The target is a DUF2934 domain-containing protein from Streptomyces, possibly just one domain of it.

Target sequence: MATTPSPDRRRSADEVNQEIRALWLSAGGRLRPDERLVYEQLVTEWAEAEAEAERDTKAAADSSSPTHAA

Starting antibody Fv, with each chain numbered sequentially: VH: QVQLKQSGPGLVQPSQSLSITCTVSGFSLTHYMIHWVRQSPGKGLEWLGLILIGVGTNYSPAFISRLSISEDNSKSQVFFKMNSLQADDTAIYFCARSYIFSPDDYIDYWGQGTSVTVSS VL: DIVMTQSQKFMSTTVGDRVSITCKASQNIDNYLAWYQQKPGQSPKLLIYSASNRHTGVPDRFTGSGSGTDFTLTISNMQSEDLADYFCQQDYGSGPLTFGGGTKLEIK

Modelled complex:
């Protein structure tokens, strides 16, 4: 598969989630100060990705009709 | 309405095992670490270990030889088991949570506690 | 293991007082320190995280300060509902979480 950089290399909330969980696993459930710095960046990225996903879901529901969920 | 409800108190004989179930509601177990902490008059608060669902466990070195933490996420339950109890294991045992996606990682909610007496 | 020491086991106080509870770490823990309040028969309640940040719903009269090895929880304008045990806790490095021995506030 070609690895062309997309115009937006932002990771999905799910991708960032997996990296946060991998960090916790590799750290044994407790973070050293250097790991906490990485963790803080990841959590900020995750929060931004979640907000974007929520906006995208809302936009899709608004455009497709009131009966989005079922 | 975050709740961590623990199984009732127990009287445990020396050398026996302690088992406590922590049942959670109002949050997803997959987004939190569940810690176990005990409190005794002589030793105060002692961290015992944690579990992160689908990731693993981490045990305090002082307890690792006799402690086991497991889960059944389908029932929103975390299980604590400690073997070979002695009199000085008499304490109140708590489960408590910390959020894995917060930049400010801290234990924010605690269960009601399980009072455990190890009779001599 | 990082030892957290609260040298005052008991402190006598009255409503309206300013009270300072100290906590000392056996090594540098930067700002990775939390304070908990515990009333008789209840579970601990988070007050302060990251040394100085109030948890949601905690009144302004609770202030955390310090960094490194020396930390202080200050209660200004003490209220009767503030009579409790107070514990510090470190969350530094890969070792076990450890707690201070606690400081019990009592009425004079």
């Amino acid at each position: 598969m070609a690895t062309t950089p997309s115009p937006d290399r932002r990771r999905s909330a799910d991708e960032v989630n997996q990296e946060i969980r991998a960090l916790w696993l590799s750290a044994g459930g407790r973070l050293r100060p250097d790991e906490r710095l990485v963790y803080e960046q990841l959590v900020t990225e995750w929060a931004e990705a979640e907000a974007e996903a929520e906006r995208d879901t809302k936009a899709a529901a608004d455009s497709s009709s009131p009966t989005h969920a079922a | 309405q975050v709740q961590l409800k623990q199984s009732g108190p127990g009287l445990v004989q020396p050398s026996q095992s302690l088992s406590i179930t922590c049942t959670v509601s109002g949050f997803s177990l997959t987004h939190y670490m569940i810690h176990w902490v005990r409190q005794s008059p002589g030793k105060g608060l002692e961290w015992l270990g944690l579990i992160l669902i689908g990731v693993g466990t981490n045990y305090s070195p002082a307890f690792i030889s006799r402690l086991s933490i497991s889960e059944d996420n389908s029932k929103s339950q975390v299980f604590f088991k400690m073997n070979s109890l002695q009199a000085d294991d008499t304490a109140i045992y708590f489960c408590a949570r910390s959020y894995i996606f917060s930049p400010d990682d801290y234990i924010d909610y605690w269960g009601q506690g399980t009072s455990v007496t190890v009779s001599s | 293991d990082i030892v957290m020491t609260q040298s005052q086991k008991f402190m006598s106080t009255t409503v309206g007082d300013r009270v300072s509870i100290t906590c000392k770490a056996s090594q540098n823990i930067d700002n990775y320190l939390a304070w908990y309040q515990q009333k008789p028969g209840q579970s601990p309640k988070l007050l302060i995280y990251s040394a100085s940040n109030r948890h949601t719903g905690v009144p302004d009269r609770f202030t955390g300060s310090g960094s490194g090895t020396d930390f202080t929880l200050t209660i200004s304008n003490m209220q009767s509902e503030d009579l409790a045990d107070y514990f510090c806790q470190q969350d530094y490095g890969s070792g076990p979480l450890t707690f201070g021995g606690g400081t019990k506030l009592e009425i004079k």

The structures and binding effects described here, however plausible, are computed rather than measured.

Q: How does the variant with heavy Val55 to Lys (CDR-H2) and heavy Ile100 to Val (CDR-H3) fare against the parent sequence?

A: It is predicted to fare worse. One mutation adds positive charge and the other trims a hydrophobic side chain, but neither design has a reliable pose to explain the decline.

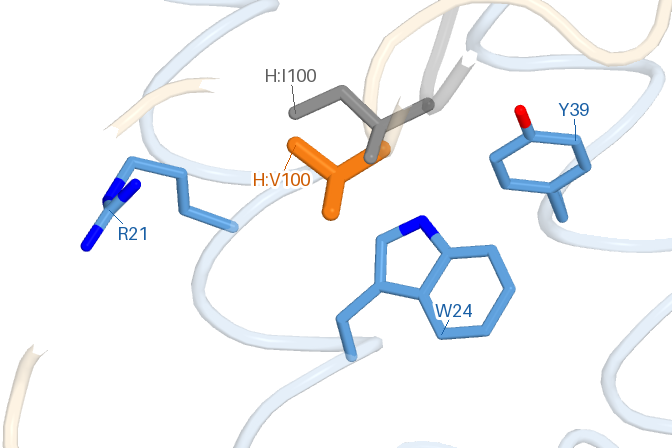
Heavy Ile100 to Val near target Arg21, Trp24 and Tyr39, with the old side chain gray, the new one orange and target residues blue. These views use one predicted model apiece and draw its polar contacts as dashes; only those that persist from model to model count as bonds in the text.

Q: Do heavy Ile100 to Leu and Phe101 to Tyr, both in CDR-H3, improve binding?

A: No, predicted binding is about the same. These conservative mutations preserve a bulky aliphatic side chain and an aromatic ring, which may be why. The pose remains uncertain.

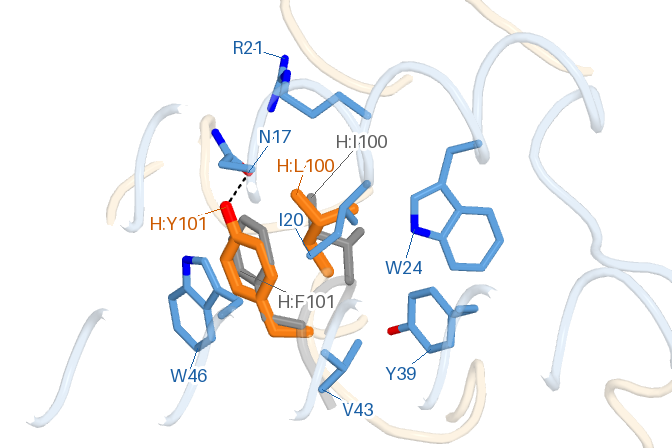
Heavy Ile100 to Leu and Phe101 to Tyr with target Ile20, Trp24, Tyr39 and Trp46.

Q: What's the verdict on light Leu97 to Phe, in CDR-L3?

A: Neutral, with little predicted change. The larger hydrophobic side chain seems tolerated, though no contacts can be trusted.

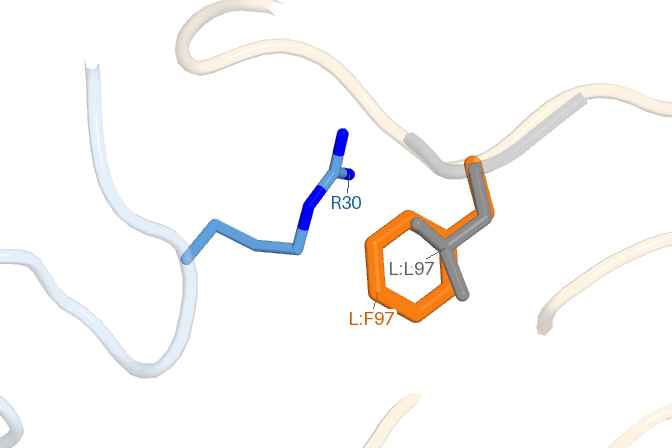
Light Leu97 to Phe with target Arg30.

Q: Would heavy Ile100 to Ser with light Pro96 to Ala (CDR-L3) leave binding unaffected?

A: No, it is predicted to drop. Serine gives up hydrophobic bulk and alanine relaxes a backbone constraint. Without a dependable pose, either could be responsible.

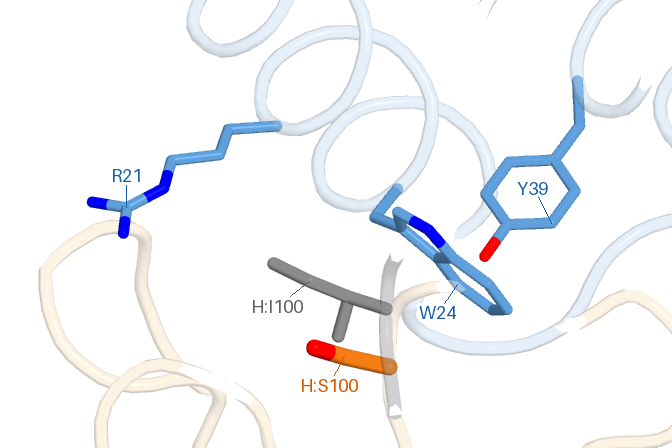
Heavy Ile100 to Ser with target Arg21, Trp24 and Tyr39.

Q: Would passing over heavy Ile100 to Ser with light Pro96 to Ile mean missing a better binder?

A: No, predicted binding declines, and the pose is still unresolved. Every variant so far that shrinks heavy Ile100 does worse, suggesting that bulk matters there, although each carries a second mutation.

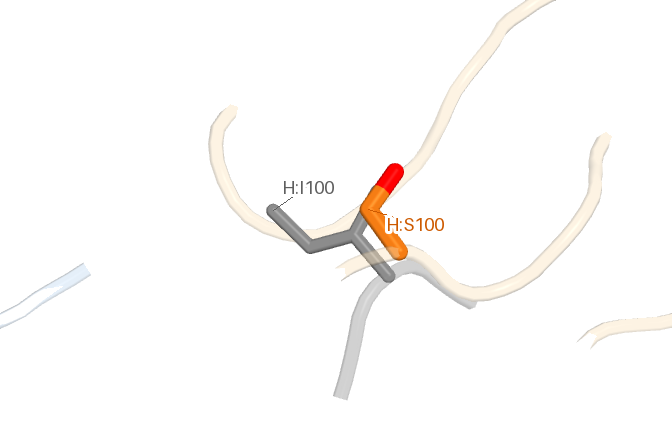
Heavy Ile100 to Ser, with the old binder overlaid on the new pose and no target residue close enough to draw.

Q: How would heavy Val55 to Thr and Asn58 to Ile, both in CDR-H2, change the interaction?

A: They are predicted to strengthen it, and this variant becomes the parent sequence. A credible pose emerges, with heavy Thr55 against target Arg21 and Leu25, and heavy Ile58 against target Leu25 and Gly28. Isoleucine plausibly suits that nonpolar patch better than asparagine, while threonine keeps valine's shape and adds polarity near the arginine. The two share the credit.

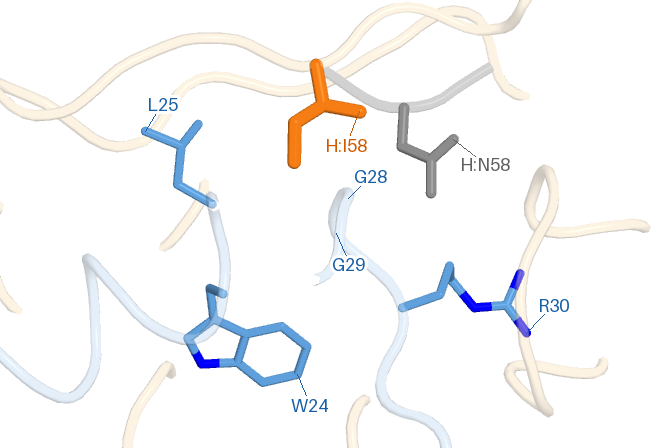
Heavy Asn58 to Ile with target Trp24, Leu25 and Gly28.

Q: How does light Asn31 to Asp, in CDR-L1, compare with the parent sequence?

A: About equally, by prediction. Neither side chain keeps a contact with the target, so the new charge has no evident partner. Light Gly93 loses a backbone hydrogen bond to target Arg30 at no apparent cost.

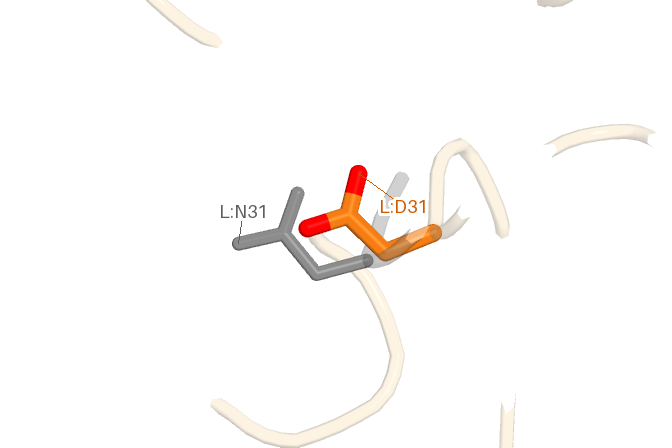
Light Asn31 to Asp, with no target residue close enough to draw.

Q: Are heavy Ile100 to Arg and Phe101 to Gln an improvement?

A: No, they are a large predicted regression, and the pose becomes unreliable. In the parent sequence, heavy Ile100 rests against target Ile20, Arg21 and Trp24, with backbone hydrogen bonds to target Trp24 and Tyr39. Heavy Phe101 lies against target Asn17, Ile20 and Trp46. This largely hydrophobic surface probably accommodates charged and polar replacements poorly.

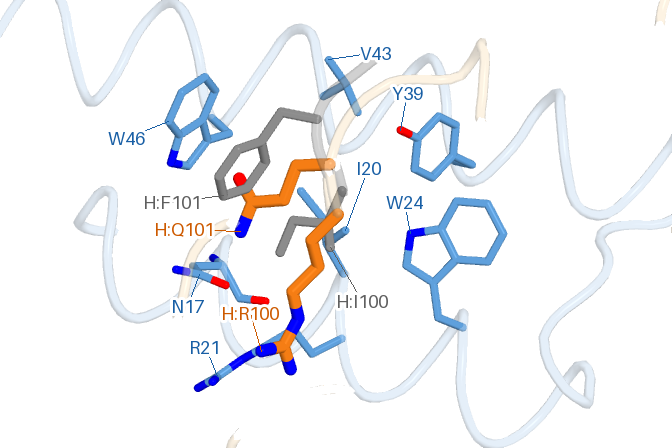
Heavy Ile100 to Arg and Phe101 to Gln, overlaid on the earlier pose, with target Ile20, Trp24 and Trp46.

Q: What's the verdict on heavy Leu50 to Met (CDR-H2) with light Asp91 to Ile (CDR-L3)?

A: Unfavourable, with weaker predicted binding. Heavy residue 50 only grazes target Gly29 either way. Light residue 91 trades a faint contact with target Arg30 for a backbone hydrogen bond to target Arg36. Heavy Asp105 gains a salt bridge to that same Arg36 and heavy Pro103 settles against target Glu40, while heavy Thr30 loses its backbone hydrogen bond to target Asn17. These mixed changes do not explain the decline.

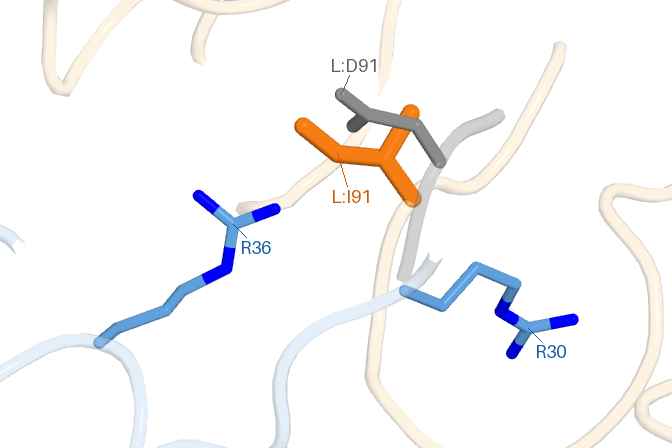
Light Asp91 to Ile with target Arg30 and Arg36.

Q: Would heavy Ser102 to Thr and Pro103 to Ile, in CDR-H3, leave binding unaffected?

A: Yes, essentially, in the prediction. Threonine keeps the backbone hydrogen bond to target Tyr39, which needs no particular side chain. Isoleucine presses on target Arg36 and Tyr39, which proline only brushes, but brings no net gain.

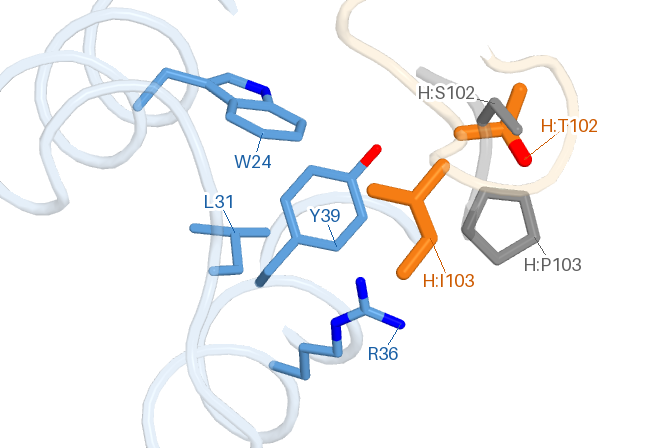
Heavy Ser102 to Thr and Pro103 to Ile, with the old binder overlaid on the new pose, near target Arg36 and Tyr39.

Q: Would passing over light Gly93 to Ser, in CDR-L3, mean missing a better binder?

A: Yes, it is predicted to bind better and becomes the parent sequence. The contacts do not show why, since glycine's backbone hydrogen bond to target Arg30 gives way to a slight touch. Serine is less flexible than glycine and may steady the loop.

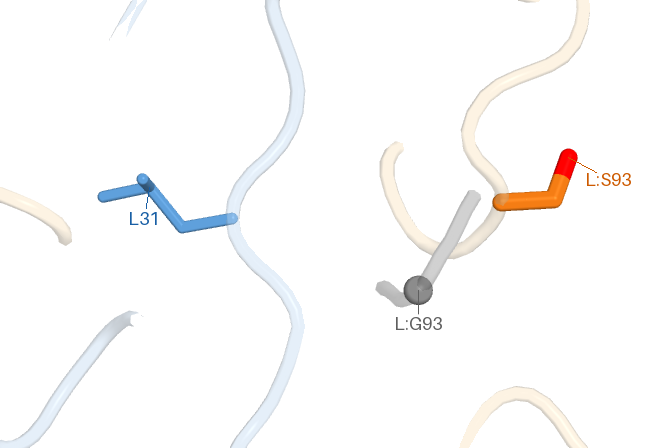
Light Gly93 to Ser with target Leu31.

Q: How would light Asp30 to Asn (CDR-L1) and light Asp91 to Glu change the interaction?

A: They are expected to change it little. Light residue 30 stays clear of the target, and light residue 91 loses its marginal contact with target Arg30. Other changes may cancel out: light Tyr92 replaces light Tyr32 in hydrogen bonding to target Arg36, heavy Thr30 and light Ser94 gain contacts, and heavy Ile100 leaves target Ile20.

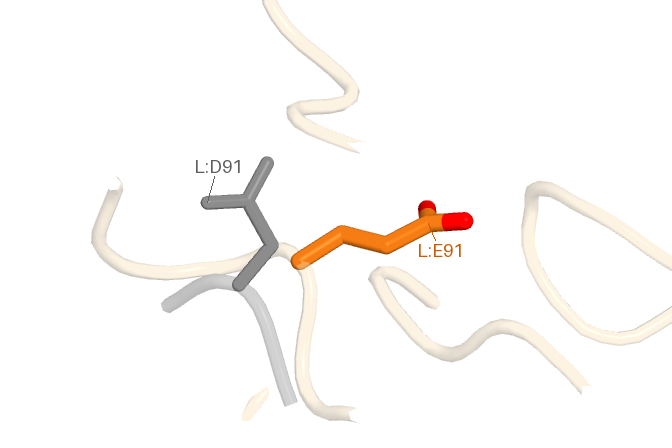
Light Asp91 to Glu, with the old binder overlaid on the new pose and no target residue close enough to draw.

Q: How does heavy Thr55 to Gly with light Ser94 to Lys (CDR-L3) fare against the parent sequence?

A: Far worse in the prediction, with no trustworthy pose. Glycine removes the side chain that lies against target Arg21 and Leu25. Lysine puts positive charge where serine skims target Ala27, Gly28 and Arg30. Lost packing, repulsion or both could be responsible.

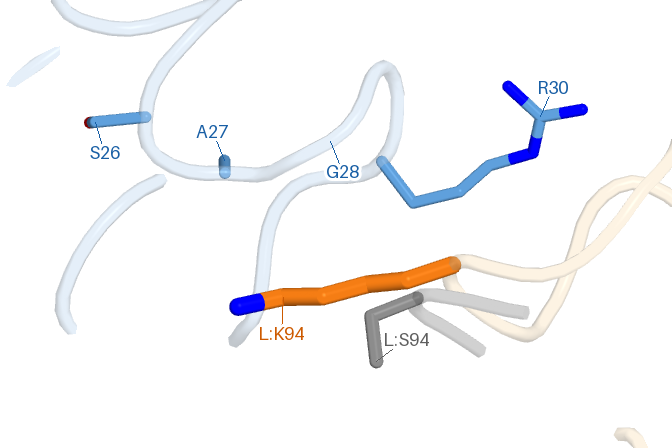
Light Ser94 to Lys with target Ala27, Gly28 and Arg30.

Q: Does heavy Leu52 to Tyr (CDR-H2) with light Ser94 to Thr improve binding?

A: No, it is a predicted regression. Leucine nestles against target Arg21, Trp24 and Leu25, whereas tyrosine loses the tryptophan contact. The pose shifts: light Thr94 forms a backbone hydrogen bond with target Gly29 and heavy Ile58 moves from target Gly28 to Trp24, while heavy Thr30 and Ile100 lose target Asn17 and Ile20, respectively. The ring may be too large, though its effect is not isolated.

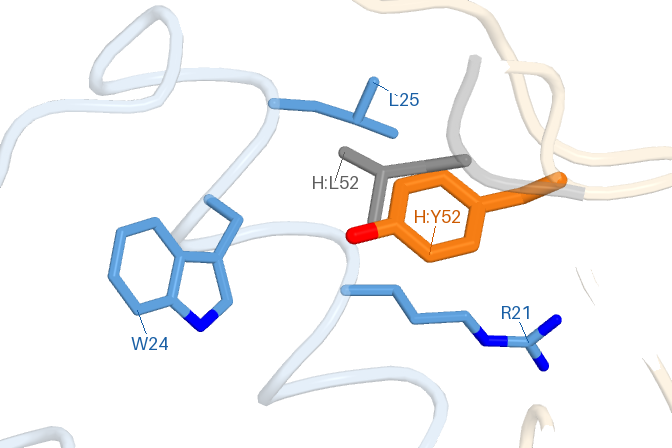
Heavy Leu52 to Tyr with target Arg21, Trp24 and Leu25.

Q: What's the verdict on light Ser94 to Asp?

A: Neutral, with predicted binding about unchanged. Aspartate swaps serine's glancing contacts for a salt bridge with target Arg32. The cost of stripping water from both charges may offset their attraction.

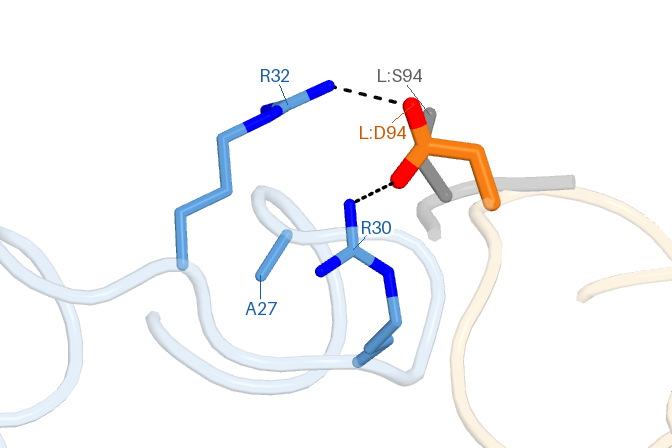
Light Ser94 to Asp with target Ala27, Arg30 and Arg32.

Q: Would heavy Leu50 to Val and Phe101 to Met leave binding unaffected?

A: No, it is predicted to fall. Methionine still meets target Asn17, Ile20 and Trp46, but the backbone hydrogen bond to target Tyr39 disappears. A rigid ring may seat the loop better, consistent with the earlier tolerance of tyrosine. Heavy residue 50 has no lasting target contact, yet both variants altering it do worse, so it may contribute indirectly.

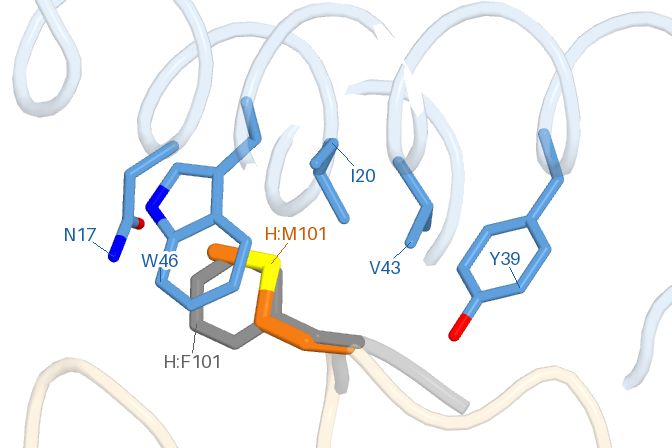
Heavy Phe101 to Met with target Ile20, Tyr39 and Trp46.

Q: Would passing over heavy Asp105 to Arg and Ile107 to Met, in CDR-H3, mean missing a better binder?

A: Yes, this variant is predicted to bind better and is carried forward. Where aspartate makes no stable contact, arginine reaches target Trp24 and Gly29 and hydrogen bonds to the glycine's backbone. Its long, positively charged side chain suits an aromatic ring and a backbone carbonyl. This may outweigh the loss of heavy Ile100's contact with target Ile20 and heavy Pro103's backbone hydrogen bond to target Arg36. Heavy residue 107 stays off the target, but an indirect contribution remains possible.

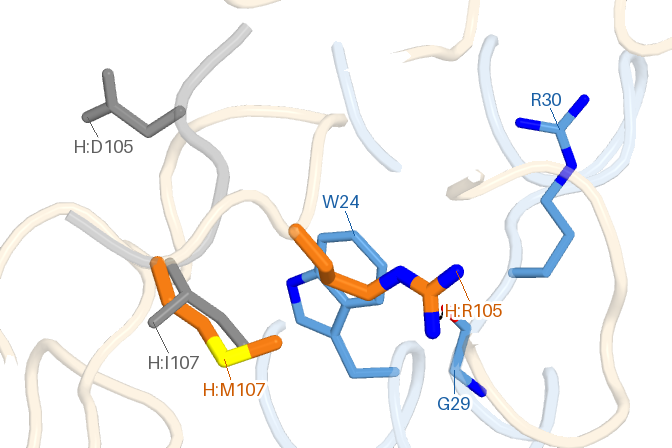
Heavy Asp105 to Arg and Ile107 to Met, with the old binder overlaid on the new pose, near target Trp24 and Gly29.

The best design combines heavy Val55 to Thr, Asn58 to Ile, Asp105 to Arg and Ile107 to Met with light Gly93 to Ser. It is predicted to bind far better than the starting antibody, with moderate confidence in the interface.

Final sequence: VH: QVQLKQSGPGLVQPSQSLSITCTVSGFSLTHYMIHWVRQSPGKGLEWLGLILIGTGTIYSPAFISRLSISEDNSKSQVFFKMNSLQADDTAIYFCARSYIFSPDRYMDYWGQGTSVTVSS VL: DIVMTQSQKFMSTTVGDRVSITCKASQNIDNYLAWYQQKPGQSPKLLIYSASNRHTGVPDRFTGSGSGTDFTLTISNMQSEDLADYFCQQDYSSGPLTFGGGTKLEIK

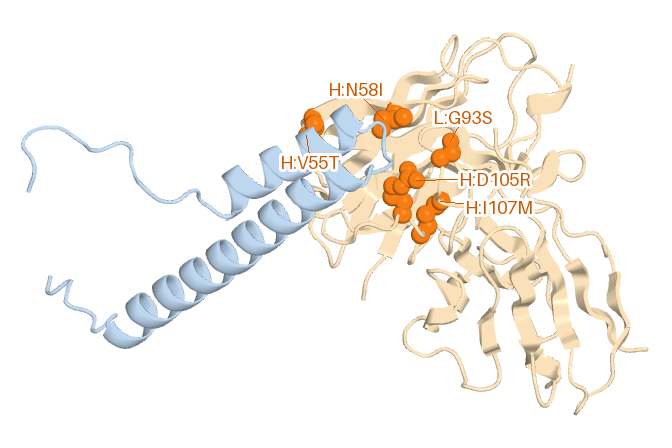
The final complex, with the target pale blue, the binder pale orange and side chains that differ from the start as orange spheres.

For this target, the predictions favor hydrophobic coverage of the helical face from Asn17 to Leu25, together with Val43 and Trp46. That means a bulky aliphatic residue at heavy 100 and an aromatic ring at heavy 101, with backbone hydrogen bonds from heavy 100 to 102 anchoring target Tyr39. Around target Leu25, they favor leucine at heavy 52, threonine at 55 and isoleucine at 58. Arginine at heavy 105 suits target Trp24 and Gly29, while light Tyr32 and Tyr92 engage target Arg30 and Arg36, with serine preferred to glycine at light 93.

The predictions argue against small or polar replacements at heavy 100 and 101, glycine or lysine at heavy 55, tyrosine at heavy 52, changes to heavy Leu50 and light Pro96, and lysine at light 94, though each warning comes from paired mutations. They favor a close fit on the nonpolar face over added salt bridges, which bring no predicted gain here.